Interviewer: We have two sequences to work from, each numbered sequentially along its chain.
The target, an acetyltransferase from Synechococcales (possibly just one domain of it): MTEQTSQAPSIEELIETITELTAYRERLFDDVVGLGKKLRLSQKKIDATIKEHPELTRIDEILTQLKLQRDTQESQA
The starting binder, a nanobody: QVQLVESGGGSVQAGGSLRLSCAASGNISSFPLMGWFRQAPGKEREGVAALRPRDGSTYYADSVKGRFTVSLDNAKNTVYLQMNSLKPEDTALYYCAATEFGGLRFGLRPLFYNYWGQGTQVTVSA

In silico complex, binder last:
């Protein structure tokens, strides 16, 4: 494997994955906010919970990597 | 910090069975997802099976469904991959992996995993 394209997802696969993961993140985000409201947490506490949420943090790291990879592949076209 | 060690690989004739083990240095139940992956020479690493330790939910690649079973033994802190009805096409280096991401439907995608073992070889002869 000497070329990046044989080991990396296509631009189309990257876009699809970003779209799917973004939708998953928004659902998870809404669930975290909704639980906070059900428990009557202050907005400050809800915001802190979101900022410190391990799964949301991991998703954001993955999305950052995917978007960088997409942008890099587009600039090399 | 997190270490995963696979064992149980070997050589077997087609139609045979093997059980792979993945021992973890941390508490396996604390990982949102664990997965088994494999890579044959000249091919891309592919997901085989995923397990959510919290509730025992599993997800399998179509090519192994009905033949492979992933399971968890909390007392031994070990994840297993039972491989039955093995075919030459199953020959590969098998990896155990873990992630803090809990989306089971993404569990066969290597991109989502950030902790990896060194792999154990499975060879299936015709």
């Amino acid at each position: 494997m000497t070329e990046q394209t044989s080991q990396a997802p296509s631009i189309e696969e990257l876009i699809e994955t970003i779209t799917e993961l973004t939708a998953y993140r928004e659902r998870l985000f809404d669930d975290v906010v909704g639980l906070g409201k059900k428990l009557r947490l202050s907005q400050k506490k809800i915001d802190a919970t979101i900022k410190e949420h391990p799964e949301l943090t991991r998703i954001d790291e993955i999305l950052t990597q995917l978007k960088l990879q997409r942008d890099t592949q587009e600039s090399q076209a | 910090q997190v270490q995963l060690v696979e064992s149980g690989g070997g050589s077997v004739q087609a139609g045979g069975s093997l059980r792979l083990s993945c021992a973890a240095s941390g508490n396996i139940s604390s990982f949102p997802l664990m997965g088994w992956f494999r890579q044959a020479p000249g091919k891309e690493r592919e997901g085989v099976a995923a397990l959510r330790p919290r509730d025992g939910s599993t997800y399998y690649a179509d090519s192994v469904k009905g033949r492979f079973t992933v399971s968890l033994d909390n007392a031994k802190n070990t994840v297993y991959l039972q491989m039955n009805s093995l075919k030459p096409e199953d020959t590969a280096l098998y990896y155990c992996a873990a992630t803090e991401f809990g989306g089971l439907r993404f569990g066969l995608r290597p991109l989502f995993y950030n902790y990896w073992g060194q792999g154990t070889q499975v060879t299936v002869s015709a």
Where on the target does this binder sit?

Designer: On a helical surface, and it holds on almost entirely through its CDR3 loop. The target offers greasy side chains there, such as Leu21, Ile59, Ile62 and Leu66, with charged ones among them: acidic Glu20 and Glu55, basic Arg27 and Arg58. In the starting binder, Phe101 lies against Leu21, Tyr24 and Ile59, Phe106 against Glu20 and Leu21, and Phe112 against Thr17, Leu21 and Ile62. Leu111 touches Leu66, Asn114 rests on Arg58, and Arg109 hydrogen-bonds to Thr17. The backbone of Gly102 hydrogen-bonds to Glu55, while Arg105 sits near Arg27, a like charge. All of this, structures and binding outcomes alike, comes from a structure prediction model; no assay has measured any of it.

Interviewer: Trial 1 makes two substitutions in CDR3, Phe106Leu/Phe112Leu. Is the pair expected to increase the affinity of the binder for the target?

Designer: Yes, a large increase is predicted, so the double variant becomes the parent. Leu106 keeps Glu20 and Leu21 and adds Tyr24, whereas Leu112 keeps only Thr17. The whole pose shifts. Arg109 gives up its hydrogen bond to Thr17 for a salt bridge with Glu13 and contact with Glu20, and the framework residue Glu44 gains a hydrogen bond to Ser10. Phe101 loses Tyr24, and Gly102 loses its bond to Glu55. Perhaps the smaller side chains let the loop settle where Arg109 meets acidic partners, but the two substitutions can't be credited separately.

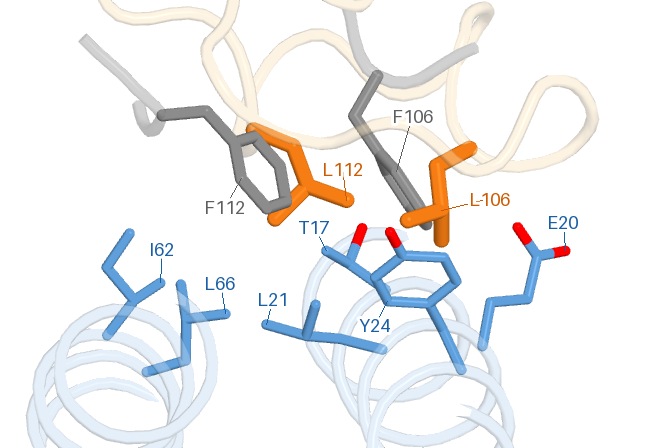
Phe106Leu/Phe112Leu near target residues Thr17, Glu20, Leu21, Tyr24, Ile62 and Leu66, with the old side chains in gray, the new ones in orange and the target's residues in blue. Throughout, dashed lines are the polar contacts of just the one model drawn; the description keeps to bonds found in a majority of the models.

Interviewer: Trial 2 puts an aromatic ring at the first of those positions, Leu106Tyr. Does it compromise recognition of the target?

Designer: Yes, recognition is badly compromised in the prediction, and the parent stays. Leu106 nestles against Glu20, Leu21 and Tyr24 of the target. With tyrosine there, the model no longer settles on a trustworthy pose, so there are no new contacts to read. My inference is that a bulkier side chain with a polar hydroxyl suits this snug, partly greasy spot poorly.

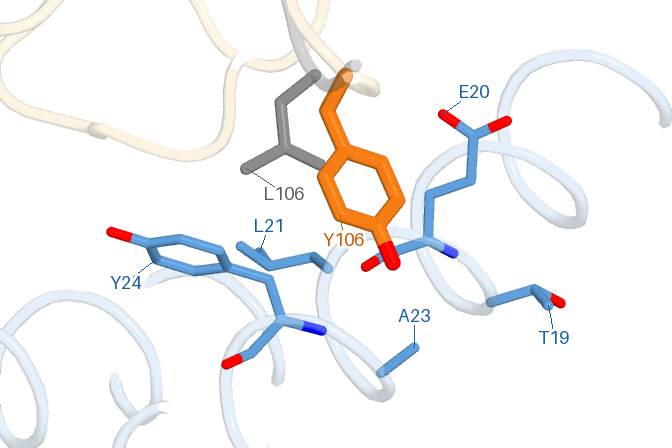
Leu106Tyr, laid onto the earlier design's pose, near target residues Glu20, Leu21 and Tyr24.

Interviewer: Trial 3 is Leu106Ile/Leu111Asn. For my report I need a short answer: what is the expected effect on binding?

Designer: Expected to diminish binding severely; the parent is kept. Since the pose shifted, the binder's Leu111 has been lying against Pro9, Glu13, Leu14 and Thr17. The variant gets no reliable pose. Asparagine is polar and would be a poor match for Pro9 and Leu14, which may be much of the problem. Isoleucine is as greasy as leucine but shaped differently, and this pair can't tell us how much it contributes.

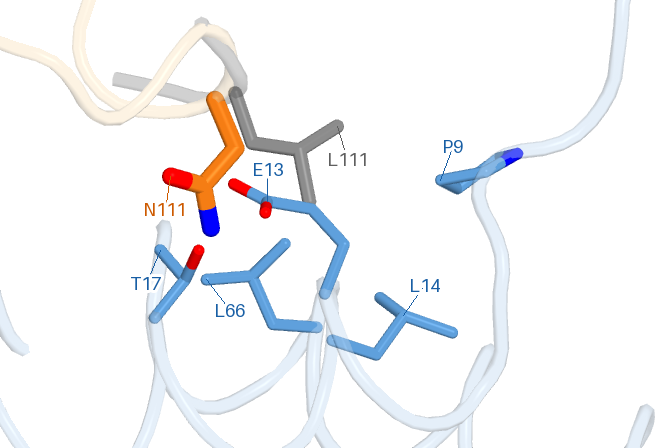
Leu111Asn, laid onto the earlier design's pose, near target residues Pro9, Glu13, Leu14, Thr17 and Leu66.

Interviewer: Trial 4 is Phe101Ile/Arg109Val. I need a binder at least as good as the parent. Does this one clear that bar?

Designer: No, it is predicted to fall far short, so the parent stands. Phe101 covers Ile59 and Ile62 of the target, and Arg109 makes salt bridges with Glu13, Glu16 and Glu20. Again the model finds no pose it can stand behind. Valine can't pair with acidic residues, and isoleucine lacks the breadth of an aromatic ring. Either loss could matter, and this trial doesn't separate them.

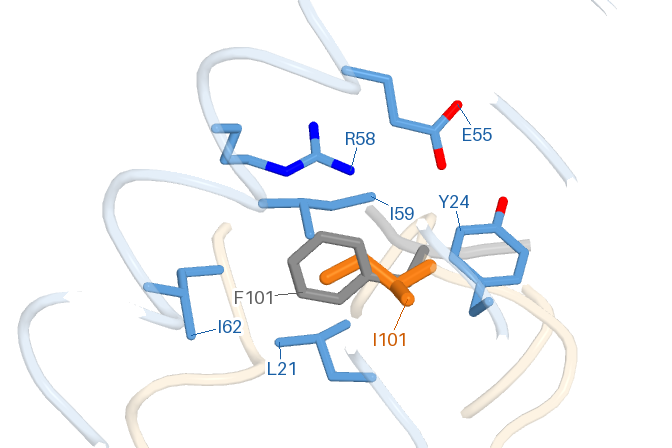
Phe101Ile near target residues Leu21, Tyr24, Glu55, Arg58, Ile59 and Ile62.

Interviewer: Trial 5 is Thr99Leu/Asn114Glu, also in CDR3. Should this variant bind the target worse than the parent?

Designer: No, it should bind better, according to the prediction, and it becomes the new parent. The contacts explain only part of that. Position 99 has no steady contact with the target before or after. Asn114 had none in the parent either, and Glu114 now only grazes Arg58. Opposite charges there would be favorable, which is a plausible reason. Phe101 also gains contact with Glu55. The credit belongs to the pair.

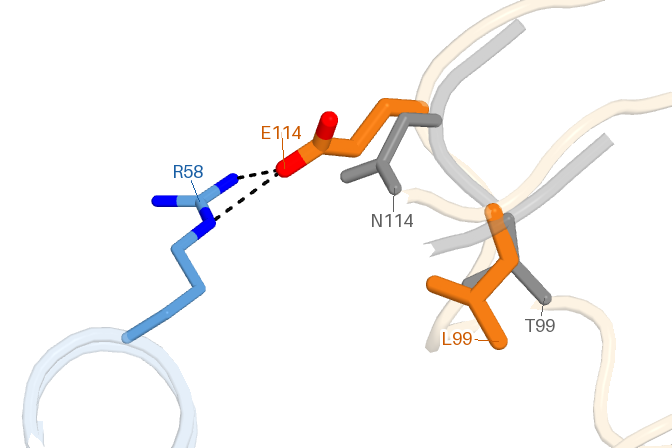
Asn114Glu/Thr99Leu near target residue Arg58.

Interviewer: Trial 6 changes one residue, Arg109Gln. Does it leave the target bound more firmly than the parent does?

Designer: No, much less firmly, by the model's estimate. The parent is retained. Arg109 bridges to Glu13, Glu16 and Glu20 and also lies along Thr17. Glutamine is polar but uncharged, so it can't form those salt bridges, and the confident pose disappears. As this is a single substitution, the loss traces to position 109 itself.

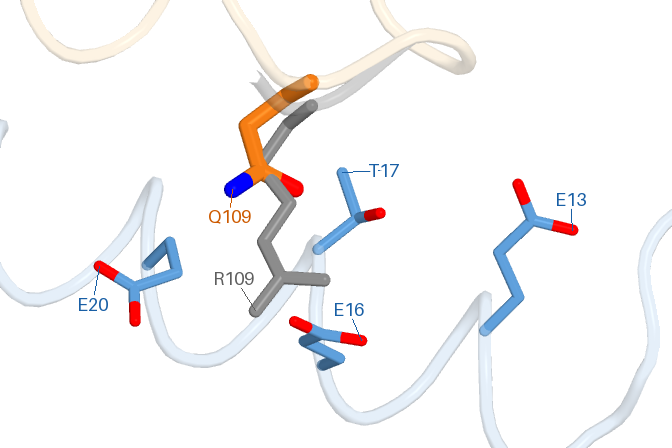
Arg109Gln near target residues Glu13, Glu16, Thr17 and Glu20.

Interviewer: Trial 7 is Phe101Tyr, which keeps the ring and adds a hydroxyl. Is it expected to increase affinity?

Designer: No; a decrease is expected, and the parent is unchanged. Phe101 touches Leu21, Glu55, Arg58, Ile59 and Ile62 of the target. Tyr101 keeps only Arg58, though Glu44 picks up some contact with Ser10. The likely reason is that the added polar group is unwelcome beside those greasy residues.

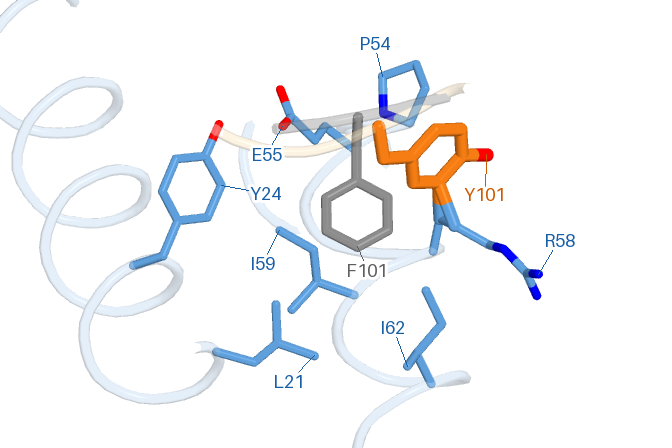
Phe101Tyr near target residues Leu21, Glu55, Arg58, Ile59 and Ile62.

Interviewer: Trial 8 is Glu100Asp, the same charge on a shorter side chain. Does it compromise recognition?

Designer: No, recognition improves in the prediction, and this variant becomes the parent. Glu100 had no steady contact with the target, while Asp100 forms a salt bridge with Arg58. Arg109 loses its bridge to Glu16 but keeps those to Glu13 and Glu20. The shorter acid seems better placed to meet Arg58, and that new bridge is the probable source of the gain.

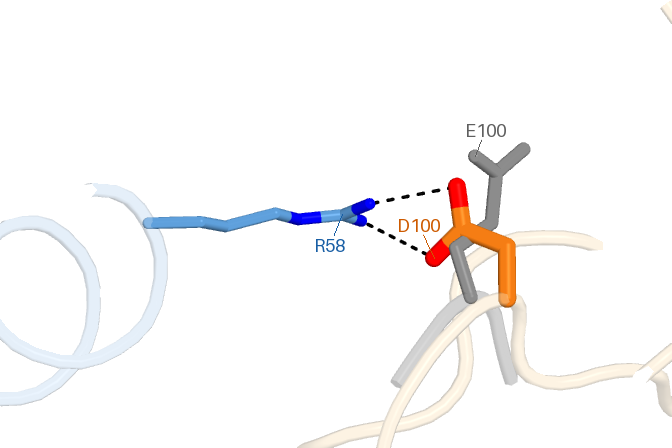
Glu100Asp near target residue Arg58.

Interviewer: Trial 9 is Gly102Asp. What is the expected effect on binding, in short?

Designer: Expected to diminish binding, so the parent remains. The backbone of Gly102 hydrogen-bonds to Glu55 of the target. With aspartate, the backbone bonds to Tyr24 instead. One possible reason is that a negative side chain is unwelcome close to the equally negative Glu55.

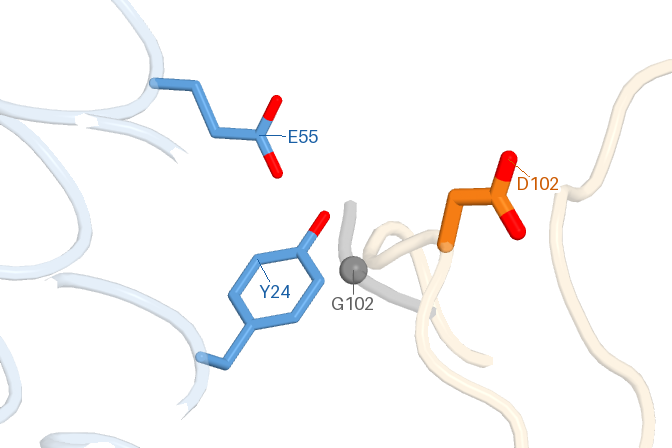
Gly102Asp near target residues Tyr24 and Glu55.

Interviewer: Trial 10 is Phe101Tyr/Arg105Tyr. Does that variant at least match the parent?

Designer: No, it falls short in the prediction and is set aside. There are real gains: Tyr105 leaves behind the like-charge approach to Arg27, hydrogen-bonds to Glu20 and touches Tyr24, while Arg109 regains a bridge to Glu16. But the pose shifts. Tyr101 keeps only Ile62, and Leu106 loses Glu20, Leu21 and Tyr24 altogether. The lost greasy contact probably outweighs the new polar contact. Phe101Tyr was already unfavorable alone, so Arg105Tyr remains unjudged.

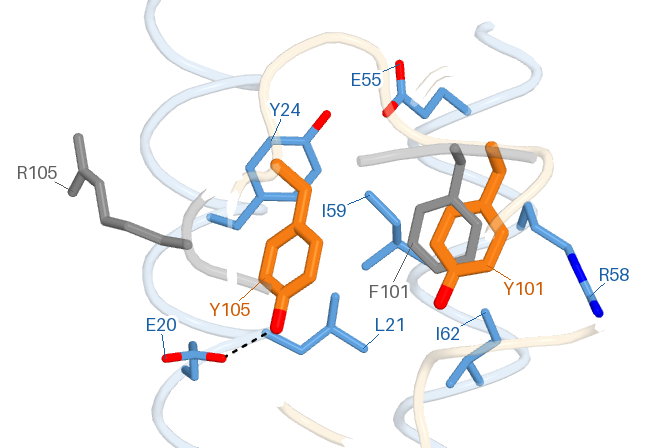
Phe101Tyr/Arg105Tyr near target residues Glu20, Leu21, Tyr24, Glu55, Arg58, Ile59 and Ile62.

Interviewer: Trial 11 is Phe101His/Leu111Gln. Should it bind worse than the parent?

Designer: Yes, far worse, the model predicts, and the parent carries on. Phe101 sits on Glu55, Arg58, Ile59 and Ile62, and Leu111 on Pro9, Glu13, Leu14 and Thr17. Both replacements are more polar than what they replace, which fits those greasy neighbors badly. No dependable pose emerges, and the two effects can't be told apart.

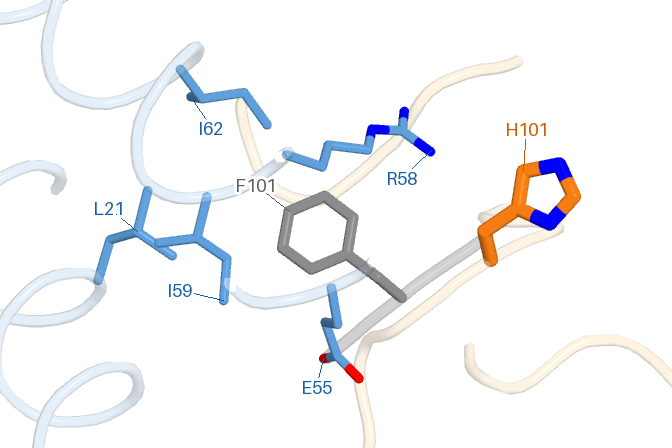
Phe101His, laid onto the earlier design's pose, near target residues Leu21, Glu55, Arg58, Ile59 and Ile62.

Interviewer: Trial 12 is Phe101Gly/Glu114Arg. Does it leave the target bound more firmly?

Designer: No, much less firmly, as predicted, and the parent holds. By now Glu114 makes a full salt bridge with the target's Arg58. Arginine there would set like charges against each other, and glycine at 101 removes the aromatic side chain entirely. Either could explain the lost pose.

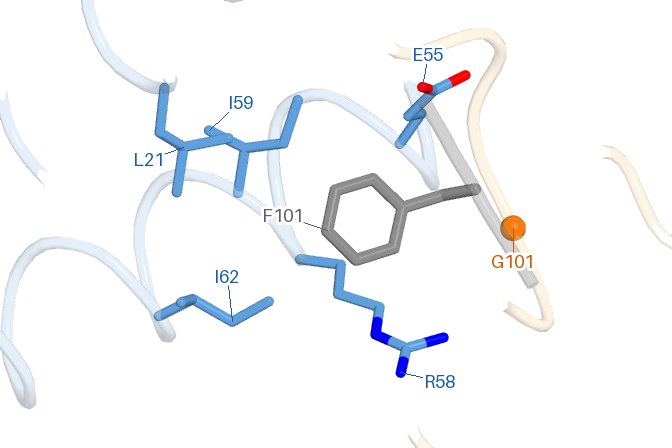
Phe101Gly, laid onto the earlier design's pose, near target residues Leu21, Glu55, Arg58, Ile59 and Ile62.

Interviewer: Trial 13 is Leu106Phe/Glu114Ser. Is an increase in affinity expected?

Designer: No; a large decrease is expected, and the parent is kept. Phe106 touches the same three residues as Leu106: Glu20, Leu21 and Tyr24. Ser114 hydrogen-bonds to Arg58 but, being uncharged, can't replace the salt bridge. Arg109 gains Glu16 yet loses its packing against Thr17 and Glu20. These changes look modest, and they don't fully account for so large a drop.

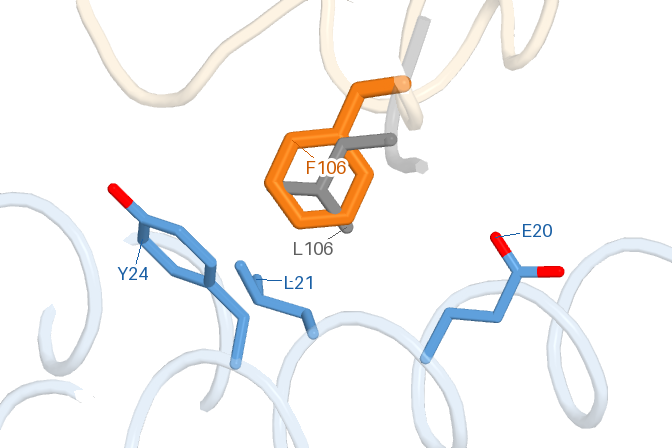
Leu106Phe near target residues Glu20, Leu21 and Tyr24.

Interviewer: Trial 14 is Leu106Val/Leu111Ile, greasy for greasy at both positions. Does it compromise recognition?

Designer: Yes, recognition is predicted to be compromised, though less drastically than in the previous trial. The parent stays. Val106 keeps Glu20 and Leu21 but loses Tyr24, as a smaller side chain might. Ile111 gives up Glu13 and gains Leu66, while holding Pro9, Leu14 and Thr17. Greasy character alone doesn't seem to be enough; size and shape appear to count too.

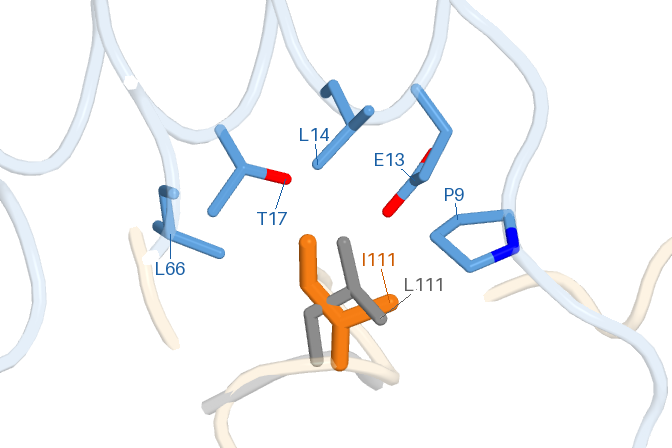
Leu111Ile near target residues Pro9, Glu13, Leu14, Thr17 and Leu66.

Interviewer: Trial 15 is Leu106Gln/Glu114Ile. The expected effect on binding?

Designer: Expected to diminish binding greatly; no change of parent. Gln106 hardly reaches Glu20 and loses Leu21 and Tyr24. Ile114 has no charge to offer Arg58, so that salt bridge goes. Phe101, Leu104 and the backbone of Gly102 all find Tyr24, but evidently that doesn't compensate. The substitutions put a polar side chain in a greasy spot and a greasy one in a charged spot, a likely mismatch at both.

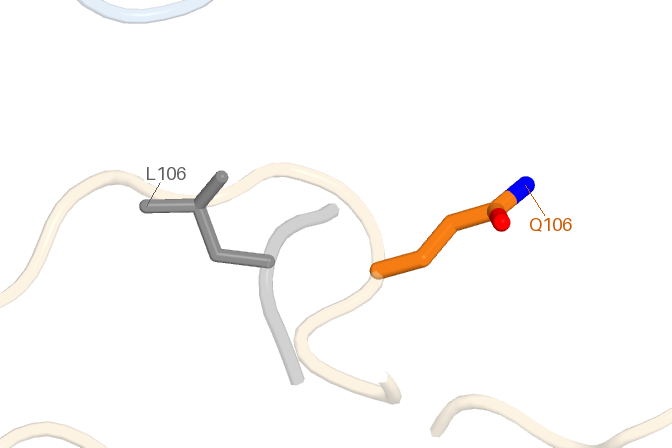
Leu106Gln, with the old binder laid onto the new pose and no target residue close enough to be drawn.

Interviewer: Trial 16 is Arg109Val on its own. Does it clear the bar set by the parent?

Designer: No, it falls far short in the prediction, and the parent survives. Val109 touches only Thr17, so the salt bridges to Glu13 and Glu20 are gone. The pose shifts as well, and Glu44 loses its hydrogen bonds to Ser10. Phe101 and Leu104 pick up contacts with Tyr24 and Glu20, respectively. An uncharged side chain can't satisfy the acidic cluster, which is probably the main cost.

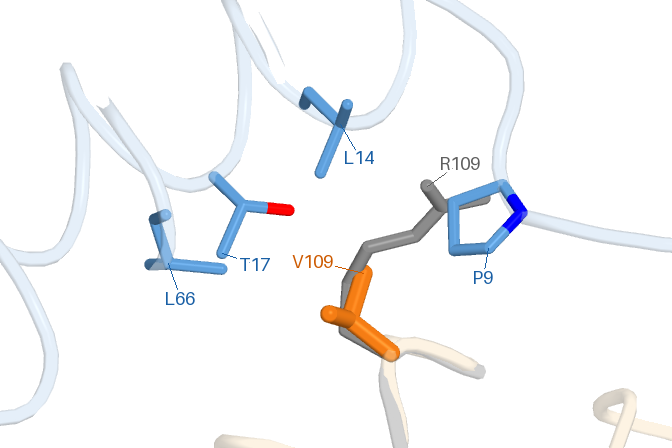
Arg109Val, with the old binder laid onto the new pose, near target residues Pro9, Leu14, Thr17 and Leu66.

Interviewer: So which design comes out on top?

Designer: The parent from trial 8, carrying Thr99Leu, Glu100Asp, Phe106Leu, Phe112Leu and Asn114Glu. It is predicted to bind far better than the start, with moderate confidence in its interface.
The best design: QVQLVESGGGSVQAGGSLRLSCAASGNISSFPLMGWFRQAPGKEREGVAALRPRDGSTYYADSVKGRFTVSLDNAKNTVYLQMNSLKPEDTALYYCAALDFGGLRLGLRPLLYEYWGQGTQVTVSA

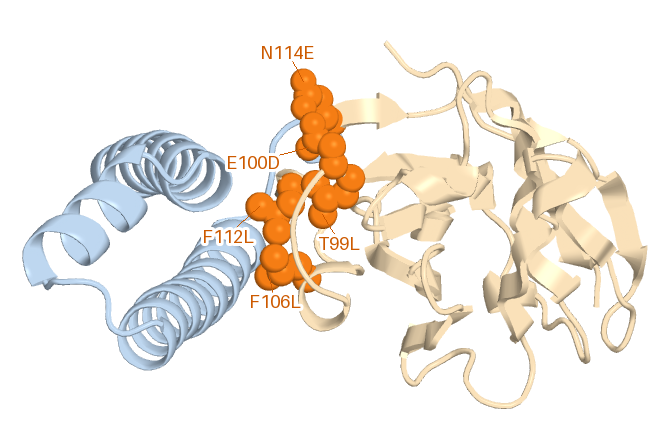
The whole final complex, with the target in pale blue, the binder in pale orange and the side chains that differ from the start as orange spheres.

Interviewer: What does this target want from a binder?

Designer: The predictions favor a CDR3 that pairs greasy with greasy and charge with opposite charge. Arginine at 109 is the clearest need: it faces Glu13 and Glu20, and both uncharged replacements tried alone cost a great deal. Position 101 favors phenylalanine, over Glu55, Arg58, Ile59 and Ile62. Tyrosine alone is worse there, and isoleucine, histidine and glycine appear only in failing pairs.

Leucine suits 106, against Glu20, Leu21 and Tyr24. Tyrosine alone is much worse, and the other replacements fared badly in pairs. Leucine at 111 also looks favored, against Pro9 and Leu14, though it was only ever changed alongside another residue.

Near Arg58, acids are favored: aspartate at 100, on its own evidence, and glutamate at 114, on paired evidence. Glycine at 102 is preferred to aspartate. Avoid polar side chains at 106 and 111, and avoid losing the positive charge at 109. Leucine at 99 and 112 arrived in winning pairs, so their separate worth is unknown, and Arg105, close to Arg27, remains an open question.